The starting design is a 120-residue nanobody that sits against adenosylmethionine decarboxylase from a Candidatus Woesearchaeota archaeon, using all three CDRs and part of its framework. The structures and binding outcomes here all come from computation, and none has been measured.

Target sequence: MEGSHLVGYIQVGKGVDLSSVGAVRSMGKSVCGEAGFRVVSEHHYKFSKPDGITFCFILAESHMVVHTWPEERKLFFDVFSCHRRINSKKMLLILSRNFGGSVKKAAGMRY

Starting nanobody: QVQLQESGGGLVQPGGSLRLSCAASGSTFNIASMGWYRQDPGKGRELVALILNSGITNYAGSVKGRFTISRDNAKNTVYLEMSSLKPEDTAVYYCNARKVTEGGELAEFWGQGTQVTVSS

Co-folded model of the target and the binder:
Amino acid sequence: MEGSHLVGYIQVGKGVDLSSVGAVRSMGKSVCGEAGFRVVSEHHYKFSKPDGITFCFILAESHMVVHTWPEERKLFFDVFSCHRRINSKKMLLILSRNFGGSVKKAAGMRY
Amino acid sequence: QVQLQESGGGLVQPGGSLRLSCAASGSTFNIASMGWYRQDPGKGRELVALILNSGITNYAGSVKGRFTISRDNAKNTVYLEMSSLKPEDTAVYYCNARKVTEGGELAEFWGQGTQVTVSS
């Protein structure tokens, strides 16, 4: 069984909504759909002071978690897959397109 | 690059309607968002409406319920339907596109702007 982990953050374009739970959910669901991940459950927490959302997508044999910092226009991501090797380059493009930003830092690990 | 061509601006009376169009051409794959921003004299560009590749939209509070952004993916064109126009909507409207490059950077492109004037 091979697992892979991809973590990092995106600098998100001005005007993309990082403060609405619904918007963050929809962007995350769009990432999962394009990446071929099947979402089996979702959990989130909305923070105040500072404003931000942690949104957790439990995938069939993995997860994706995002955490937003709206004041800094940043989105941190954590993508883990137990079942297959993540193509990091492709995954980073999917993340950038669907969250509307540039990946500024990313690191991968394989198990 | 991406070239953006705007059209549809003009003079309209309060309460009137306009439709802005922005056609993207050139290397248009991997566009992450398109949108409209407006600029009053002496101020920075402010969000009007934005649409992500996924179809998710965001609007400035001042235009919500009056303006609608939409995208025709086949034509790489974004539209702004503006209704119930007010004198406060008078501005130069700029089309914006953001594209993810092969290197993972976000490249930003702007149109030349189209004037919208709401005057009685």

Numbering runs sequentially along each chain, with no antibody scheme. The target's Gly13 to Val16 loop is surrounded by the binder's framework residues Tyr37, Arg45 and Leu47, by Leu50 and Asn58 of CDR2, and by Arg98 of CDR3. Binder Leu52 and Ile56 extend the interface to the target helix bearing Met27, while CDR1 meets Arg97 on another helix. Further along CDR3, Val100 touches target Ser96, and Glu105 and Leu106 lie along the target's Gly101 to Lys104 stretch. This is the initial working design, and each set of edits is made on and compared with the working design of the moment.

With G104L+L106T, computed binding goes down. Binder Gly104 hardly reaches the target, whereas leucine rests against target Leu92, Leu93 and Val103. Thr106 keeps the backbone hydrogen bond to target Ser102 and adds another, but gives up leucine's contact with Gly101. Binder Tyr37 also loses its bond to the target Lys14 backbone. The losses may outweigh the new hydrophobic contact, though the two edits cannot be separated.

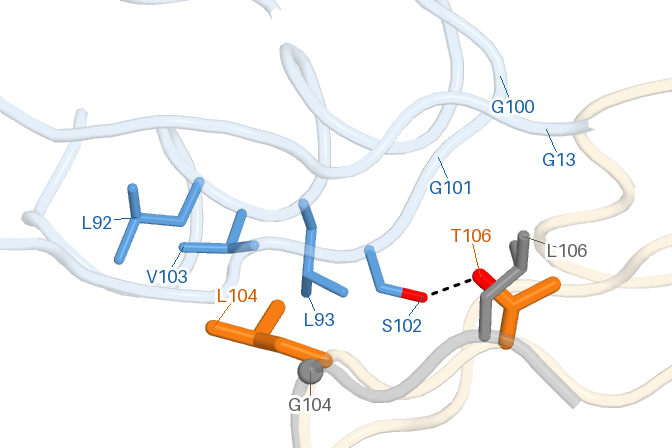
G104L+L106T near target Leu92, Leu93 and Gly101 to Val103, with old side chains gray, new ones orange and target residues blue. Throughout, dashed lines are the polar contacts of just the one model drawn; the discussion ignores those that don't recur across predictions.

L50G+N53S+I56L has a strongly negative predicted effect. The nanobody can no longer be placed reliably, so only the old contacts offer clues. Leu50 covers target Gly15 and Val16, Ile56 leans on Ser26 and Met27, and Asn53 grazes Arg97. Removing the side chain at 50 could leave a hollow against the target loop, but the other edits may contribute.

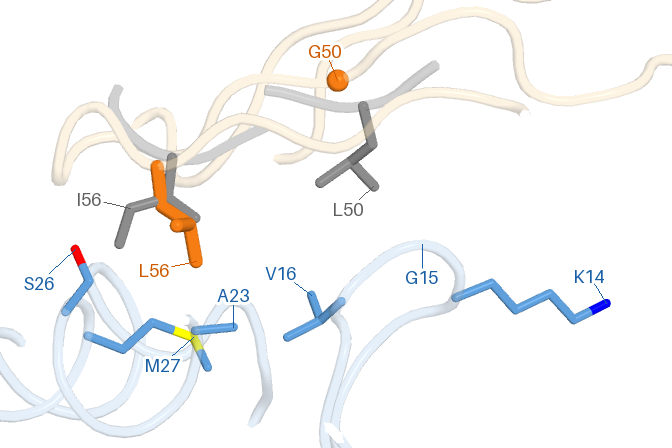
L50G and I56L with target Gly15, Val16, Ser26 and Met27.

E105D takes computed binding down. Binder Glu105 forms a salt bridge with target Lys104, while aspartate only brushes Lys104 and Ser102. The charge is the same and the side chain is one methylene shorter, which suggests that reach matters for this pairing.

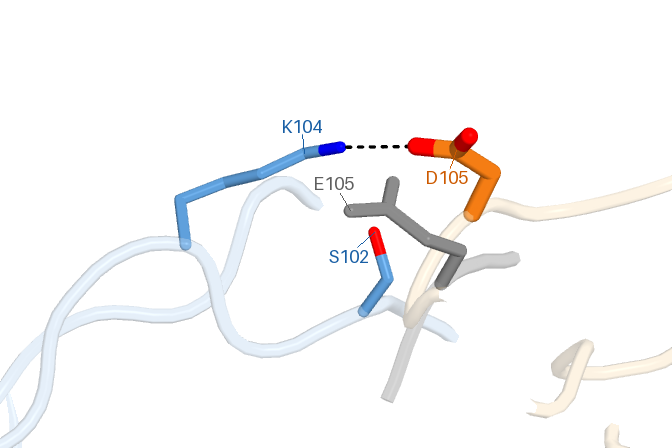
E105D beside target Ser102 and Lys104.

For L52A+R98F, computed binding drops sharply, and no dependable complex emerges. Binder Leu52 normally spans target Val16 and Met27, which alanine is probably too small to do. Arg98 lies along target Gly13 and Lys14 and hydrogen-bonds to the Lys14 backbone, something a phenylalanine side chain cannot offer. Either loss could be responsible.

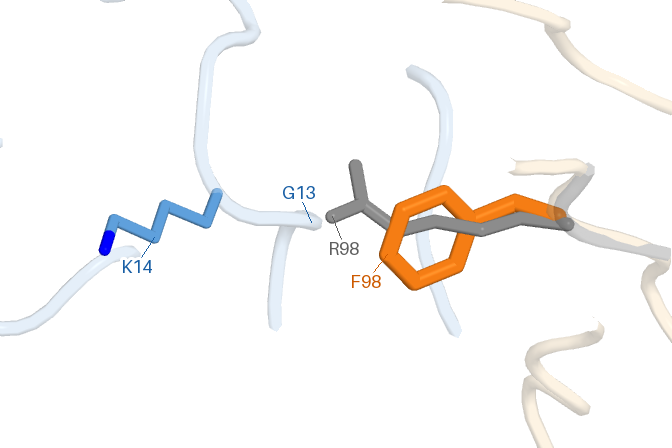
R98F by target Gly13 and Lys14, with the variant laid onto the earlier pose.

The predicted effect of N58V+L106Q is negative. Val58 still touches target Gly15 but lacks asparagine's hydrogen bond to its backbone. Gln106 keeps leucine's contacts and adds hydrogen bonds to target Ser96 and Gly101. Elsewhere, binder Asn53 and Ser54 gain contacts while Tyr37, Leu50 and Leu52 lose some. Extra hydrogen bonds need not bring a net gain, since polar groups must shed water to make them.

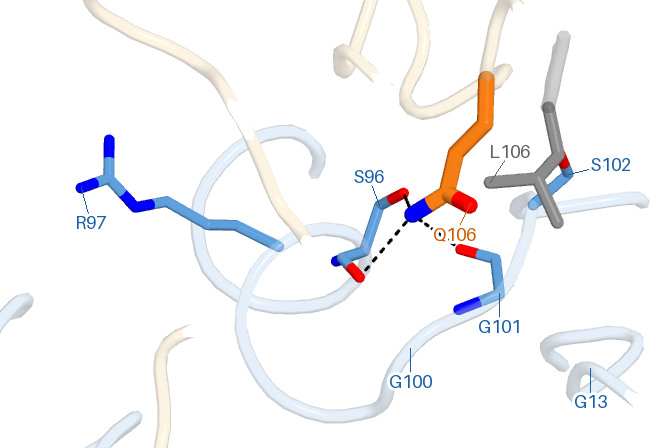
L106Q among target Ser96, Gly101 and Ser102.

I31L+L52I+G104Q sends computed binding far down, leaving the binding orientation uncertain. In the working design, Ile31 and Gly104 make only marginal contact, so Leu52 is the one established contact being changed. Isoleucine branches closer to the backbone and may fit poorly against target Val16 and Met27, though the other edits could also disturb their loops.

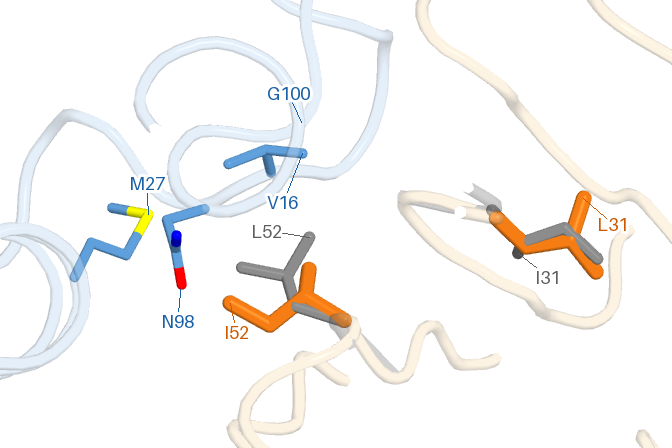
L52I and I31L superposed on the earlier pose, with target Val16, Met27 and Asn98.

With L52P alone, the predicted effect is strongly negative. No trustworthy pose remains to replace leucine's contacts with target Val16 and Met27. Proline restricts the backbone and removes its amide hydrogen, so a distorted CDR2 is a plausible cause, on top of the lost reach.

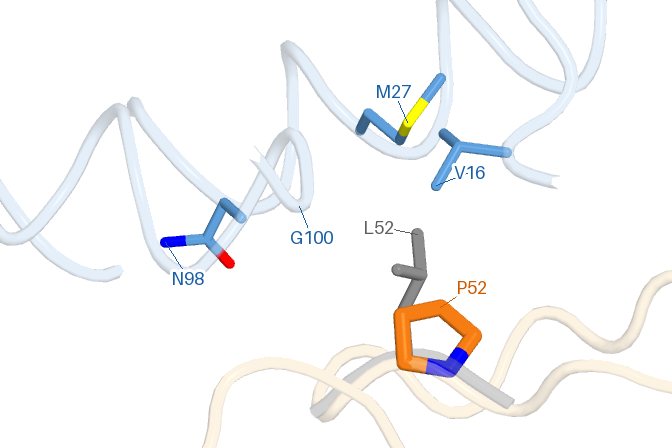
L52P placed on the earlier pose, near target Val16, Met27 and Asn98.

Computed binding falls steeply for L52F+T101A, again without a settled placement. Binder Thr101 only skims target Leu93, which puts more suspicion on position 52 without isolating it. Phenylalanine is hydrophobic like leucine, but its rigid ring may be too bulky for the space by target Val16 and Met27.

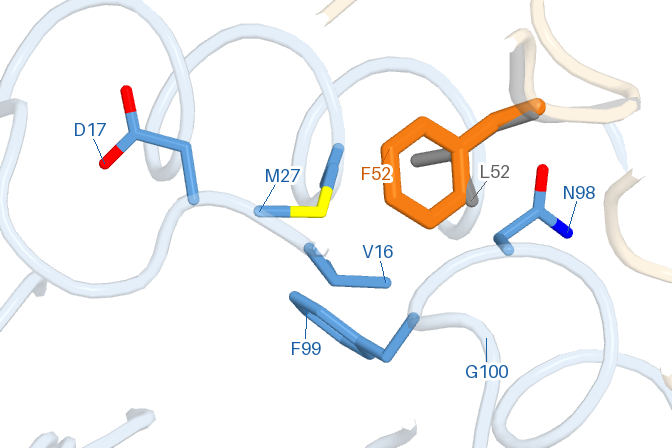
L52F overlaid on the earlier pose, with target Val16, Met27, Asn98 and Phe99.

N30D+R98D brings a large drop in computed binding. Asp30 turns a hydrogen bond with target Arg97 into a salt bridge, which looks favorable. Asp98, however, keeps only a faint touch on target Gly13 and loses the bond to the Lys14 backbone. A short carboxylate has neither arginine's reach nor its hydrogen-bond donors, and that loss seems to dominate.

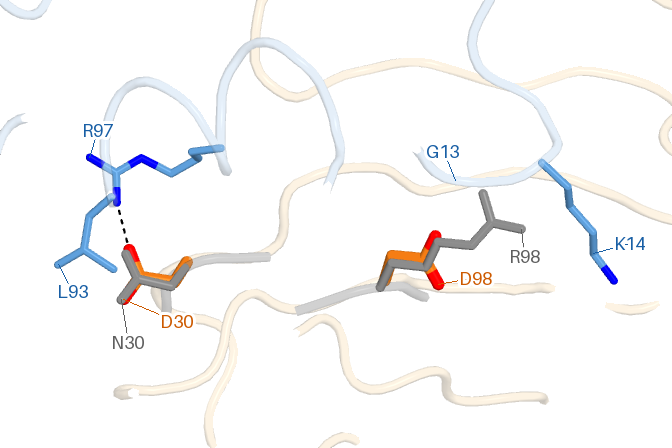
R98D and N30D with target Gly13, Lys14 and Arg97.

For N58Q+E105R, the predicted effect is negative. The longer Gln58 shifts from target Gly15 to Val16 and Asp17, bonding to the Asp17 backbone. Arg105 finds the backbone of target Val103, but puts a positive charge beside Lys104 where there was a salt bridge. Repulsion is a reasonable suspect, along with contacts lost by binder Leu50 and Arg98.

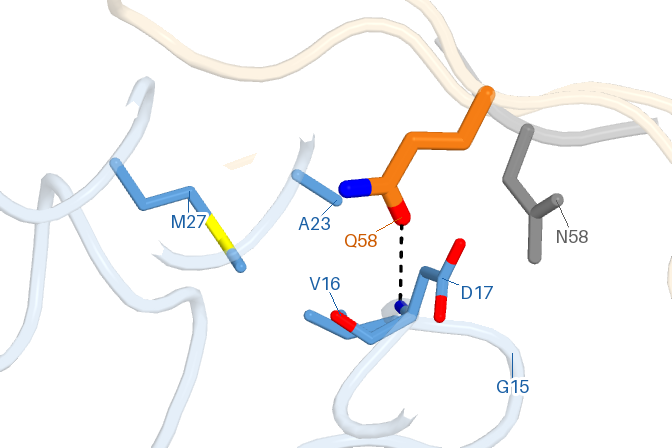
N58Q alongside target Gly15, Val16 and Asp17.

R98S+G104E lowers computed binding a great deal, and the complex cannot be modelled with confidence. Serine is probably too short to reproduce arginine's hold on target Gly13 and Lys14. Glutamate adds bulk and charge where glycine sat lightly by target Ser102 and Val103, which may be a further cost.

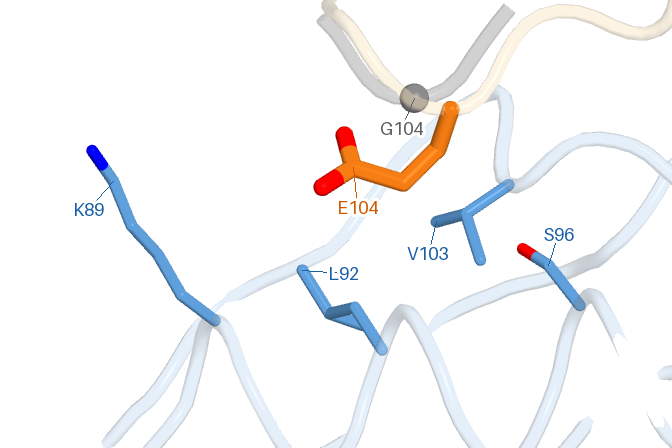
G104E near target Lys89, Leu92, Ser96 and Val103.

The single edit L106V has a strongly negative predicted effect, with no reliable docked arrangement. Binder Leu106 lies over target Gly101 while its backbone bonds to Ser102. A glycine leaves room for a partner's side chain to fill, and the shorter, beta-branched valine may fail to fill it or may disturb the backbone pairing.

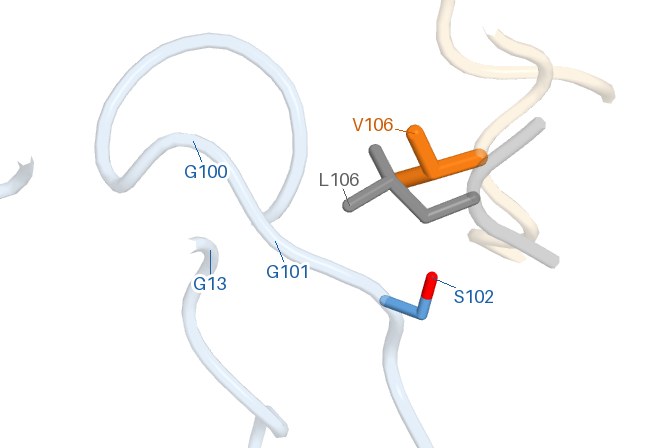
L106V with target Gly13 and Gly100 to Ser102.

With R98V+V100Q, computed binding goes far down and the nanobody's position is unresolved. Valine at 98 has no side-chain donor for the target Lys14 backbone, and glutamine at 100 replaces a compact contact on target Ser96 with a longer polar group. The result fits the other Arg98 replacements, although each has a companion edit.

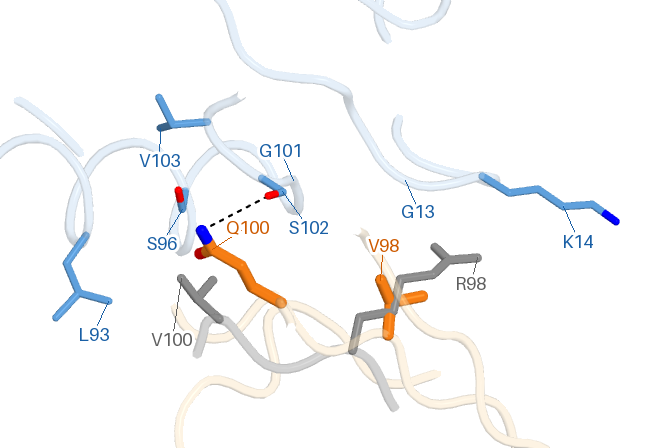
V100Q and R98V with target Gly13, Lys14, Leu93 and Ser96.

With S54A, computed binding goes up. Serine and alanine both sit at the fringe of target Ser30 and Asn98, so direct contacts do not explain the gain. Nearby, binder Asn53 now rests on target Arg97 and Ile56 reaches Ala23, perhaps because CDR2 settles differently without the hydroxyl. S54A is carried into the working design.

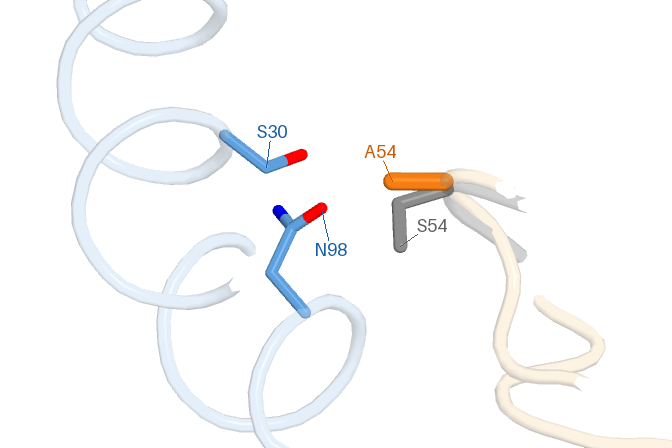
S54A near target Ser30 and Asn98.

R98N+L106I has a large negative predicted effect on that background. Neither new residue keeps a stable contact, whereas Arg98 held target Gly13 and Lys14 and Leu106 covered Gly101. Binder Tyr37 also loses its bond to target Lys14, and Ile56 leaves Ala23. Isoleucine is an isomer of leucine, so its lost contact hints that shape matters at 106.

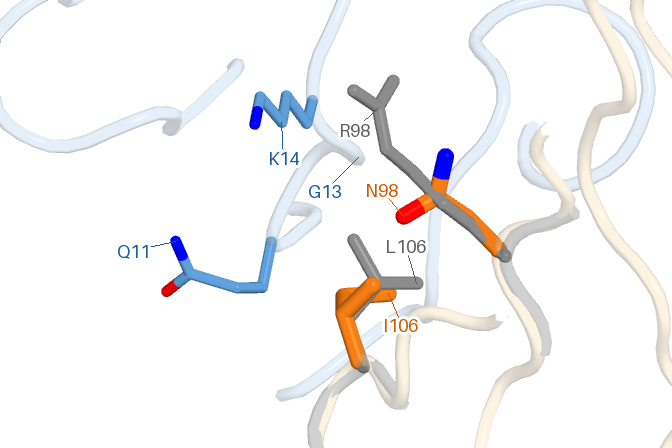
L106I and R98N with target Gln11, Gly13 and Lys14, the old binder laid onto the new pose.

L52Q+I56V+G104A has a positive predicted effect. Gln52 keeps target Val16 but leaves Met27, and Val56 keeps only Ala23, while binder Ala54 takes up the contact with Met27. Where Gly104 had little contact, alanine nestles against target Leu92, Leu93 and Val103, and its backbone hydrogen-bonds to Ser96 and the Val103 backbone. These gains may outweigh losses that include binder Tyr37's bond to target Lys14. Glutamine, flexible and unbranched near the backbone, may also fit where the other replacements at 52 did not. No edit is isolated, and all three join the working design.

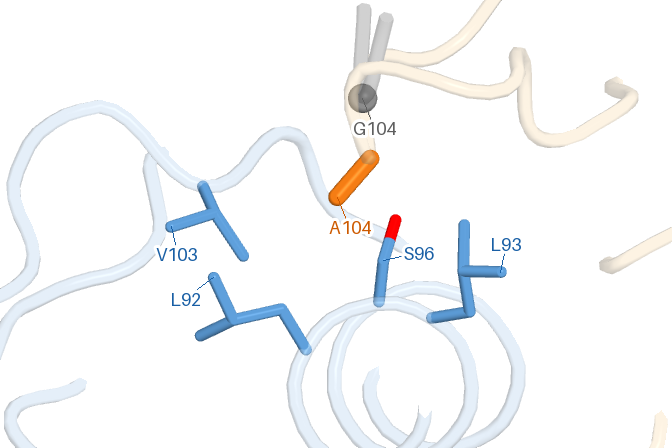
G104A with target Leu92, Leu93, Ser96 and Val103.

For N53V+N58D, computed binding goes up. Val53 trades asparagine's hydrogen bond to target Asn98 for nonpolar contact, now resting on both Arg97 and Asn98. Asp58 touches target Gly15 but loses the backbone bond and sits near the like-charged Asp17, so its contacts offer no evident benefit. Binder Leu47 gains target Lys14, and Val100 gains Leu93. Closer packing may explain the result, and both edits are kept.

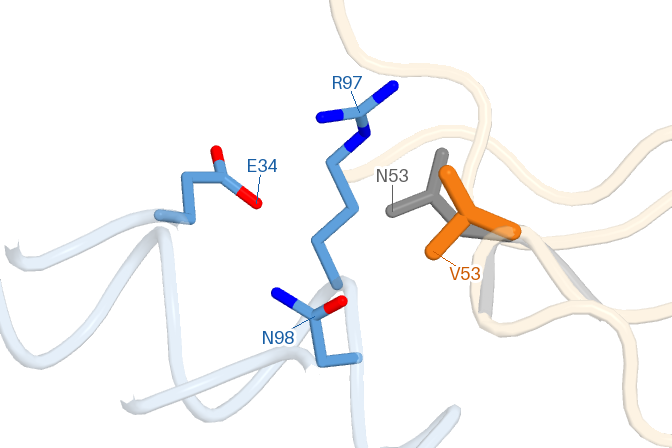
N53V beside target Glu34, Arg97 and Asn98.

That last design is the best overall. It carries L52Q+N53V+S54A+I56V+N58D+G104A, its interface is confidently modelled, and its computed binding is far above that of the start.

Final nanobody: QVQLQESGGGLVQPGGSLRLSCAASGSTFNIASMGWYRQDPGKGRELVALIQVAGVTDYAGSVKGRFTISRDNAKNTVYLEMSSLKPEDTAVYYCNARKVTEGAELAEFWGQGTQVTVSS

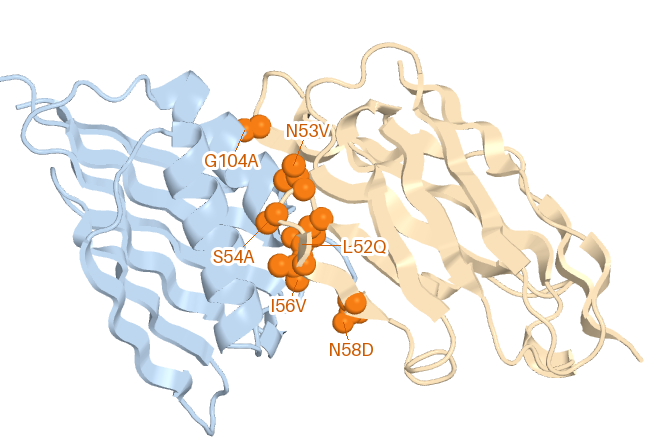
The whole final complex, with the target pale blue, the binder pale orange and side chains changed from the start as orange spheres.

The predictions favor a binder that holds both the target's Gly13 to Val16 loop and its Gly101 to Val103 strand. For the loop, that means a long hydrogen-bond donor, Arg98, with hydrophobic support from Leu47 and Leu50. For the strand, it means Leu106 and a small Ala104, both making backbone hydrogen bonds, with alanine also reaching target Leu92. Glutamate is preferred to aspartate at binder position 105, although its contact in the final model is with target Ser102 and the original salt bridge is not seen. Against the helices, the favored design uses compact nonpolar residues at binder positions 53, 54, 56 and 100, while position 52 accommodates leucine or, alongside its companion edits, glutamine.

The predictions most directly disfavor proline at binder position 52, valine at 106 and a shorter acid at 105. From combined edits, they also argue against replacing Arg98, stripping Leu50, putting other beta-branched residues at 106, using alanine, isoleucine or phenylalanine at 52, or placing a positive charge next to target Lys104.